# Reading a minibinder interface on Fas apoptotic inhibitory molecule 1

A phenylalanine stands out from one strand of Fas apoptotic inhibitory molecule 1, offering an aromatic ring for a binder to gather around. This protein is our target, and its partner here is a minibinder of 63 residues.

Target sequence: MSDLVATWEIALSDGVHIVEFEHGTTTGKRIIRIDGKEIYRQDWMFKLVGKEHFQVGKAKCVITIEAVSGFSYEYTLDVNGKPLKKFIENQSKVMKAWVHVIGGNDMRIVLEKDTLDVWVNGSRVKTTGEFVDDGTETHFEIGSHSAYIKAVTTGKRRTGILHQLFVDGVEIPEAKE

Starting binder: QDDDEVLDILLELHEILKPLARRLRAAGIRRERVFVRFQLSDGKWRDVEFDVDPDKRIKLVLQ

Predicted complex (target, then binder):
């Protein structure tokens, strides 16, 4: 019998991670899996509620178990001290991701806006920058493919800078993450 | 805090460096490296390096 009570998704620069949580509502059992790998197990606990601290990459996570009524429980995930929903909102402001099939392989490319670091399938890659007439180009390689991210100002304060990914001269549309 | 703050600063620095590149050409200097340290609005420090060749586009030296 599965005691799986929650599944959460955390998108980081090094990948999209799946967190699975099991809770025994009478035994106090707690199991945490990250990307299918068990990282924590307690088969019995006197306390049926509480908090569990763990890490996903560099992100500090806390699962909170709270009683609602009777033997009903609520399960929440905090990431870096914020509710998951708020963390997701903030991530969309500080990083940009592209997902595309390149050379027959699923590839995830991430730009971190505060460092200009570029990640390709969970690995940070070497980049070179060049100033062009309407902004910048950050050049890197995806295997044997040449790529760059072009950053241009849109001229509007609230839209900020437009970031576009090109691979072998073809623009890759933004991922829906 | 502006999520594109680093890039905004780099673009402003580029506009400052363009006249330097012209002066280097006039003085017969072929190439310079320019190091800039600046503090972001959140208090974090960034170090950046520019490759200023008066005959080429100014490059940002990245990781």

The structures are computed, and every change in binding is a prediction rather than a measurement.

That ring belongs to target Phe131. In the starting model, the binder surrounds it with Leu10, Leu11 and His14 from its first helix, Phe50 from its second strand and Ile58 from a loop. The binder's third strand runs alongside target Thr127 to Gly129. Throughout, residues numbered up to 63 are the binder's, and higher numbers are the target's.

## 1. What does leucine 62 to glutamine do?

Binder Leu62, in the third strand, rests against target Thr127, Thr128 and Gly129.

Prediction: Binding is essentially unchanged in the model, and the starting design stays. Gln62 meets target Leu116 and hydrogen bonds to the backbone of Thr115, Leu116 and Thr127. However, the pose shifts, and losses such as the salt bridge from binder Arg57 to target Glu130 may cancel those gains.

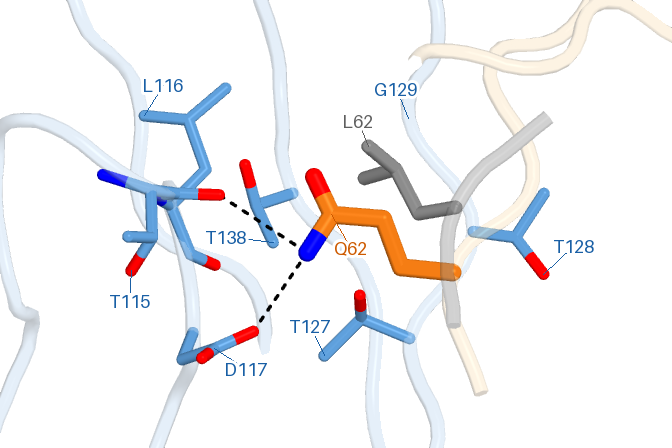
Leucine 62 to glutamine, with the old side chain gray, the new one orange and target residues, including Thr115, Leu116 and Thr127, blue. Dashes in these pictures mark polar contacts in a single prediction; the text follows the consensus of the predictions, so the two can differ.

## 2. How does isoleucine 16 to proline fare?

Binder Ile16 lies in the first helix and has no lasting contact with the target.

Prediction: This candidate comes out far behind in the prediction, with no reliable placement on the target. Proline lacks the amide hydrogen a helix uses, so it probably distorts the helix that presents side chains to target Phe131.

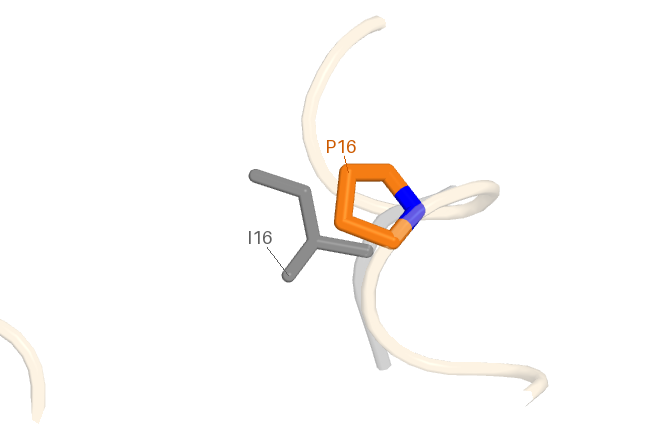
Isoleucine 16 to proline, with no target residue near enough to draw.

## 3. What follows from aspartate 3 to tryptophan?

Binder Asp3, in the loop before the helix, touches target Lys93.

Prediction: Predicted affinity falls sharply, and the binder's position becomes uncertain. Trading a negative charge beside lysine for a bulky ring may suit this spot poorly, though no dependable contacts confirm it.

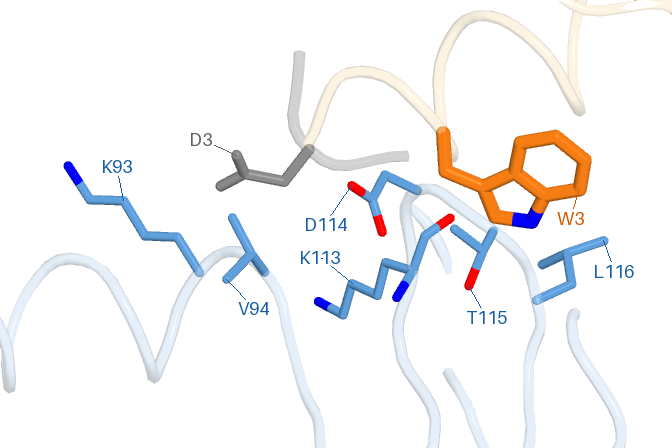
Aspartate 3 to tryptophan near target Lys93, Val94, Lys113 and Asp114.

## 4. What about lysine 59 to arginine?

Binder Lys59, in the third strand, only grazes target Gly129.

Prediction: Predicted binding holds level, so lysine stays. Arg59 brushes target Gly129 and Glu130, while binder Ile58 loses its backbone hydrogen bond to Phe131. Keeping a long, positive side chain at a marginal contact plausibly changes little.

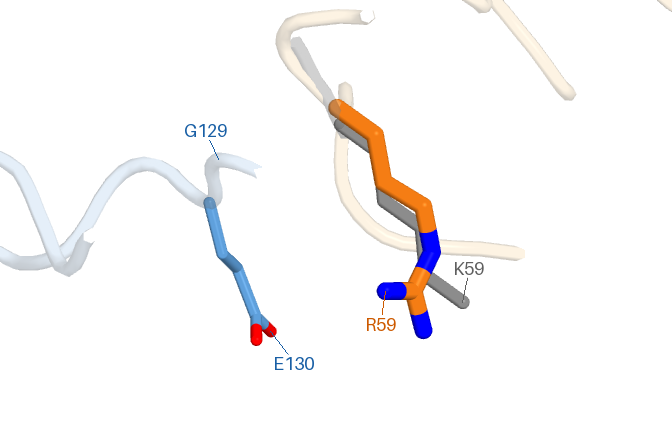
Lysine 59 to arginine beside target Gly129 and Glu130.

## 5. How do substitutions at positions 3, 4 and 58 combine?

This candidate changes aspartate 3 to proline, aspartate 4 to asparagine and isoleucine 58 to phenylalanine, all in loops. Binder Asp3 touches target Lys93, Asp4 meets Ile161 and hydrogen bonds to His163, and Ile58 holds Phe131 through packing and a backbone hydrogen bond.

Prediction: The combination is predicted to weaken binding, and it yields no trustworthy pose. Lost charge or crowding around target Phe131 could be responsible, but the substitutions cannot be judged separately.

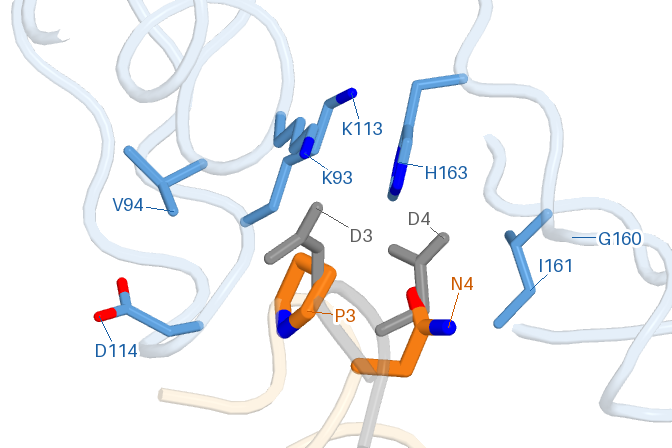
Aspartate 4 to asparagine and aspartate 3 to proline near target Lys93, Lys113, Ile161 and His163.

## 6. What happens when positions 4, 14 and 63 change together?

The substitutions are aspartate 4 to glutamine, histidine 14 to tyrosine and glutamine 63 to tyrosine. Binder Asp4 contacts target Ile161 and His163, His14 leans on Phe131, and the terminal Gln63 hydrogen bonds to Arg124 and the Thr127 backbone.

Prediction: Predicted binding is much weaker, and the model cannot place the binder with confidence. Separate parts of the interface receive larger side chains at once, leaving the cause unresolved.

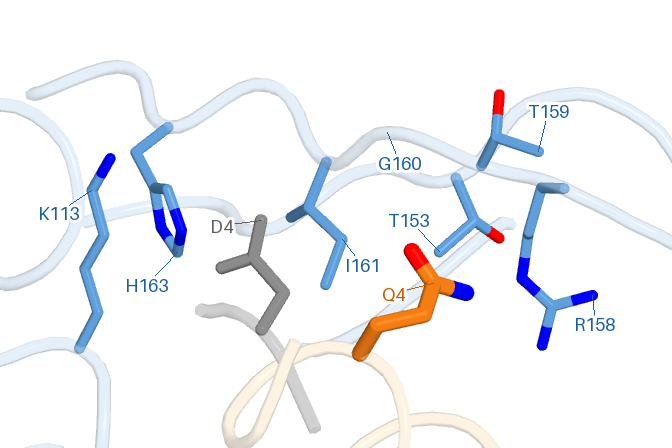
Aspartate 4 to glutamine near target Lys113, Ile161 and His163.

## 7. What does leucine 10 to isoleucine do?

Binder Leu10 reaches from the helix to target Phe131. Isoleucine is the same size but branches closer to the backbone.

Prediction: Predicted affinity rises greatly, making this the best design so far. Ile10 still touches Phe131. Binder Arg46 gains a hydrogen bond to the backbone of target Thr115, while Leu7 leaves Ala151 and Ile58 loses its backbone bond to Phe131. The helix may settle differently, but these contacts do not explain so large a gain.

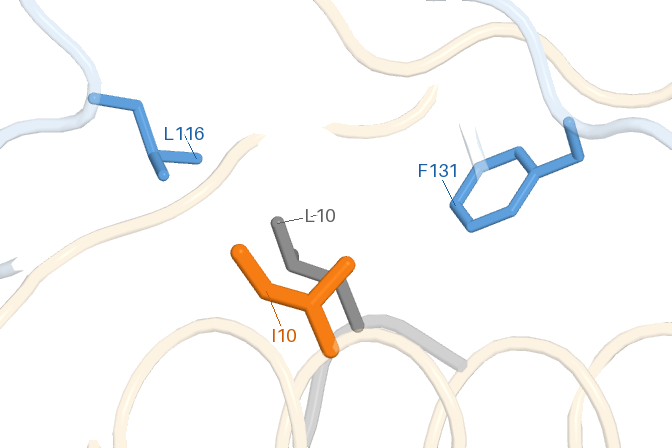
Leucine 10 to isoleucine beside target Leu116 and Phe131.

## 8. How does leucine 60 to tyrosine fare?

In the Ile10 design, binder Leu60 on the third strand lies against target Gly129 and Phe131 and shares a backbone hydrogen bond with Gly129.

Prediction: The substitution is predicted to strengthen binding and is carried forward. Tyr60 keeps those contacts and also reaches target Glu130 and Thr136, suggesting that a broad ring covers this strand surface more fully. Elsewhere, binder Val6 and Leu7 meet target Leu116, while contacts with Lys113 and Asp114 are lost.

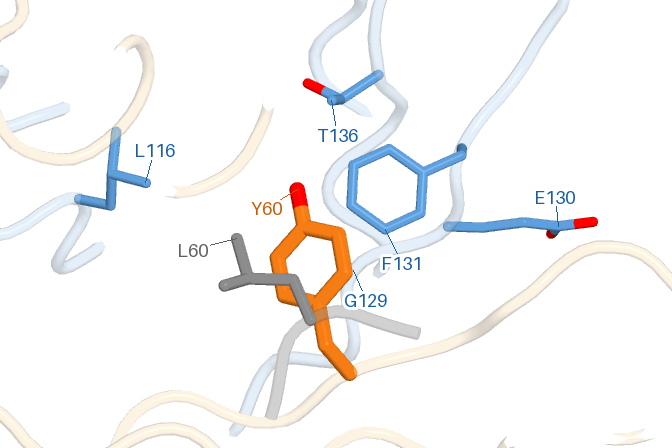
Leucine 60 to tyrosine with target Gly129, Glu130, Phe131 and Thr136.

## 9. What follows from tyrosine 60 to serine?

Binder Tyr60 now spans target Gly129, Glu130, Phe131 and Thr136. Serine also has a hydroxyl, on a much shorter side chain.

Prediction: Serine is predicted to diminish binding severely. Ser60 makes no persistent contact, and the binder adopts a different pose. The ring's packing probably helps hold the third strand against the target in a way a hydroxyl alone cannot.

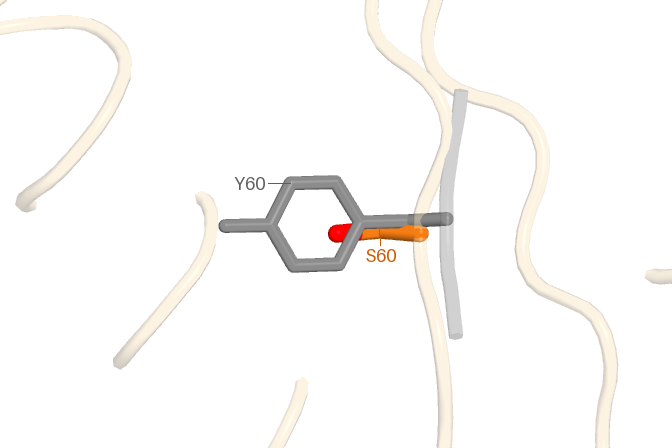
Tyrosine 60 to serine, with no target residue near enough to draw.

## 10. What about leucine 62 to phenylalanine?

In the best design so far, binder Leu62 sits against target Leu116.

Prediction: The two designs are about even in the prediction, and leucine stays. Phe62 touches the same Leu116, and binder Val61 picks up target Thr128. The larger side chain apparently finds little extra surface to use.

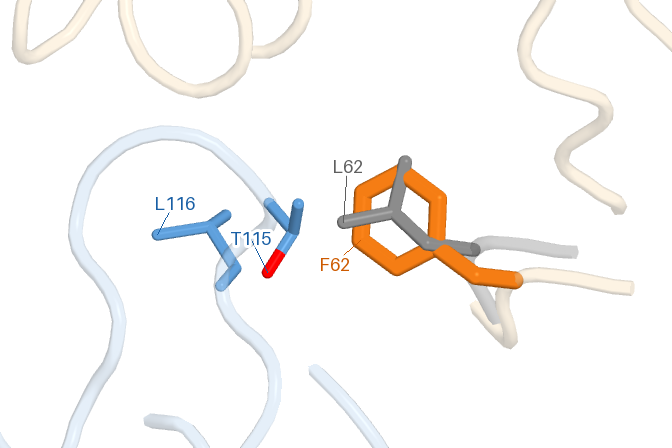
Leucine 62 to phenylalanine beside target Thr115 and Leu116.

## 11. How do substitutions at positions 50, 58 and 62 combine?

This candidate changes phenylalanine 50 to arginine, isoleucine 58 to leucine and leucine 62 to alanine. Binder Phe50 and Ile58 flank target Phe131, with Ile58 again bonded to its backbone, and Leu62 touches Leu116.

Prediction: Predicted affinity falls steeply, and no convincing arrangement emerges. Putting a charge in the nonpolar cluster around Phe131 is a plausible cause, although the other substitutions may contribute.

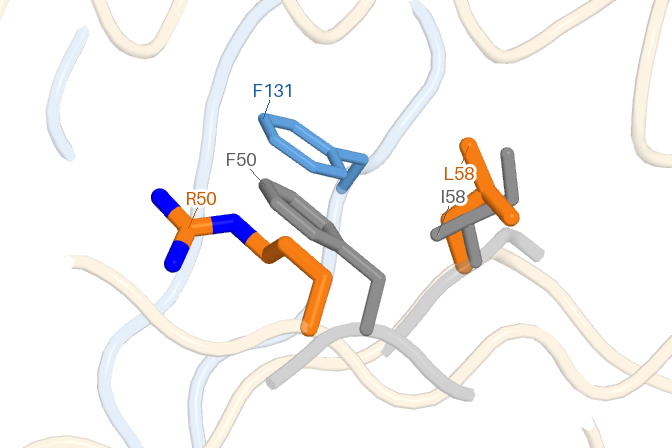
Isoleucine 58 to leucine and phenylalanine 50 to arginine around target Phe131.

## 12. What happens when positions 3, 8 and 10 change together?

The substitutions are aspartate 3 to proline, aspartate 8 to tyrosine and isoleucine 10 to leucine. At this stage, binder Asp3 has no stable contact, Asp8 in the helix skims target Ile161, and Ile10 touches Phe131.

Prediction: The set is predicted to boost binding and becomes the best design so far. Pro3 nestles against target Val94 and Lys113 and forms a backbone hydrogen bond with Asp114. Tyr8 lies on Arg158 and Ile161, and Leu10 retains Phe131. Binder Leu7 regains Ala151 in place of Leu116, while Asp4 loses its bond to His163.

A stiffer loop and wider packing may help, but credit belongs to the set: Pro3 also appears in the weaker candidate 5, and Leu10 earlier trails Ile10.

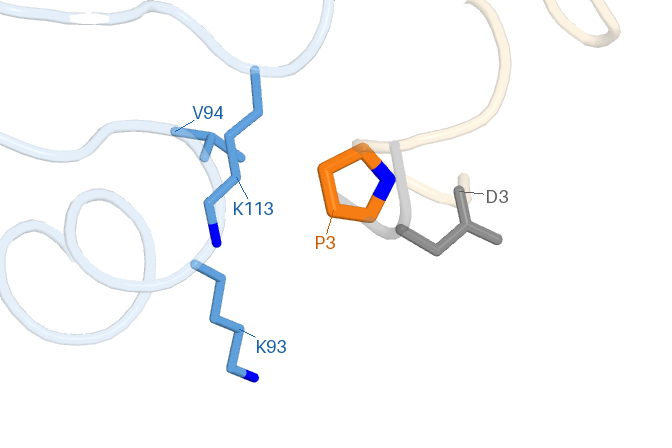
Aspartate 3 to proline beside target Lys93, Val94 and Lys113.

## 13. What does tyrosine 60 to lysine do?

Binder Tyr60 covers target Gly129, Glu130 and Phe131 and pairs with the Gly129 backbone.

Prediction: Predicted binding is far weaker, so tyrosine stays. Lys60 keeps the backbone bond but lies against Gly129 alone. Binder Pro3 and Arg46 also lose hydrogen bonds, though Asp4 and Tyr8 gain others. A flexible chain seems a poor replacement for the ring, even with a charge opposite to that of nearby Glu130.

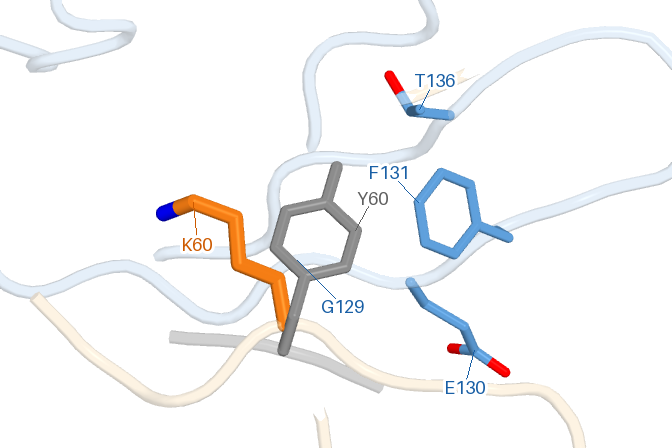
Tyrosine 60 to lysine with target Gly129, Glu130, Phe131 and Thr136.

## 14. How does tyrosine 8 to asparagine fare?

Binder Tyr8 extends from the helix to Arg158 and Ile161 in a target loop.

Prediction: Predicted affinity hardly moves, and Tyr8 is retained. Asn8 only grazes Ile161, and binder Leu7 loses target Ala151. This suggests that the ring's packing at position 8 contributes little.

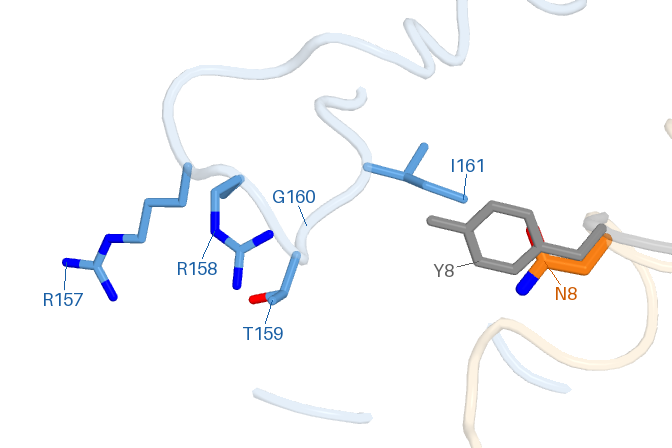
Tyrosine 8 to asparagine by the target loop from Arg157 to Ile161.

## 15. What about tyrosine 8 to arginine?

The same binder tyrosine, resting on target Arg158 and Ile161, now gives way to a positive side chain.

Prediction: This candidate is also level in the prediction and is not adopted. Arg8 keeps the Ile161 contact, perhaps through its nonpolar stem, and binder Asp4 regains its hydrogen bond to target His163. Position 8 appears to accept varied chemistry.

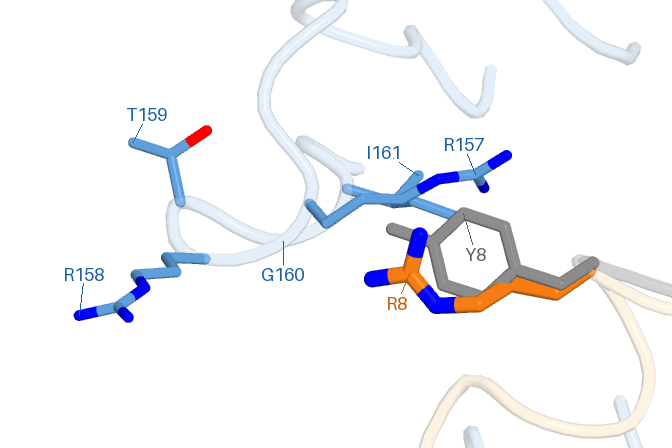
Tyrosine 8 to arginine by the target loop from Arg157 to Ile161.

## 16. What follows from leucine 62 to serine?

Binder Leu62 makes a nonpolar contact with target Leu116.

Prediction: Modelled binding is about the same, and leucine remains. Ser62 merely brushes target Thr115, while hydrogen bonds appear from binder Asp4 to His163, Tyr8 to the Thr159 backbone and Arg46 to the Asp114 backbone. These may compensate, or the leucine contact may simply matter little.

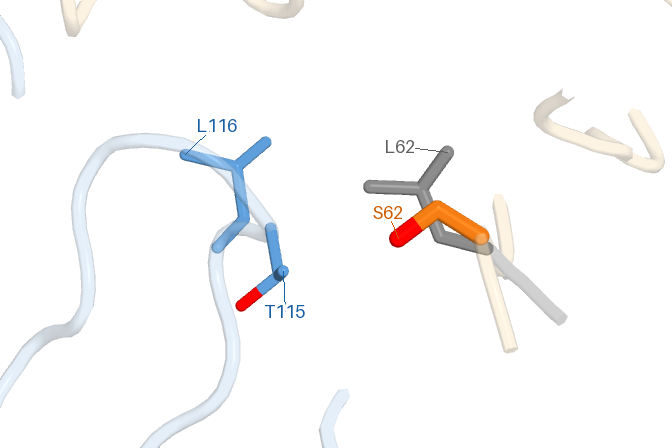
Leucine 62 to serine beside target Thr115 and Leu116.

## 17. What does leucine 7 to aspartate do?

Binder Leu7, in the helix, fits among target Thr136, Ala151 and Ile161.

Prediction: Predicted binding is little changed, so Leu7 stays. Asp7 touches target Leu116 and Ile161 and hydrogen bonds to His163. Salt bridges form from binder Asp4 to Lys113 and from Arg57 to Glu130. These polar gains may offset the loss of Pro3's backbone bond and Leu11's contact with Phe131.

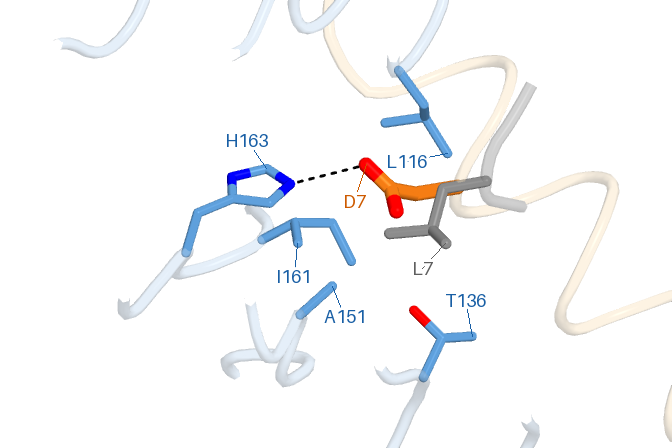
Leucine 7 to aspartate among target Leu116, Thr136, Ala151, Ile161 and His163.

## What this target wants from a binder

The best design overall is candidate 12, far ahead of the start in the prediction. It differs from the start by aspartate 3 to proline, aspartate 8 to tyrosine and leucine 60 to tyrosine.

Final binder: QDPDEVLYILLELHEILKPLARRLRAAGIRRERVFVRFQLSDGKWRDVEFDVDPDKRIKYVLQ

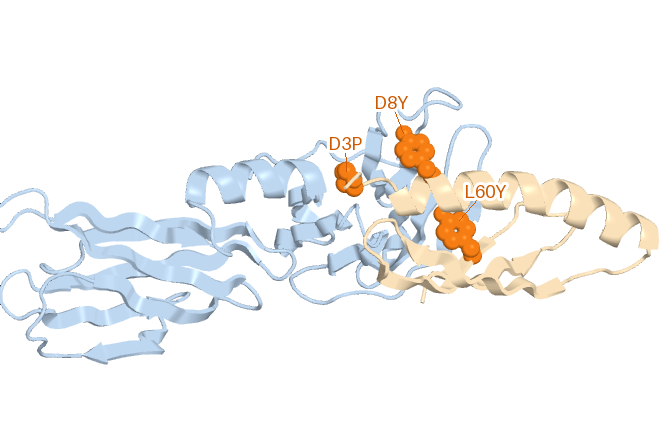
The whole final complex, with the target pale blue, the binder pale orange and side chains that differ from the start as orange spheres.

The predictions favor a largely nonpolar enclosure for target Phe131, built from binder Leu10, Leu11, His14, Phe50 and Ile58. At position 10, isoleucine wins the only direct comparison, although the final design carries leucine. The clearest preference is at position 60, where the backbone pairs with target Gly129: aromatic tyrosine comes out ahead of leucine and far ahead of serine or lysine.

Around this core, Pro3 is favored together with Tyr8 and Leu10. Positions 8 and 62 tolerate quite different side chains, position 7 accepts leucine or aspartate, and position 59 accepts lysine or arginine.

The predictions argue against proline in the helix at position 16, tryptophan at position 3 and a small or charged replacement for the ring at position 60. Less certainly, they also disfavor a charge at position 50, in the cluster around target Phe131.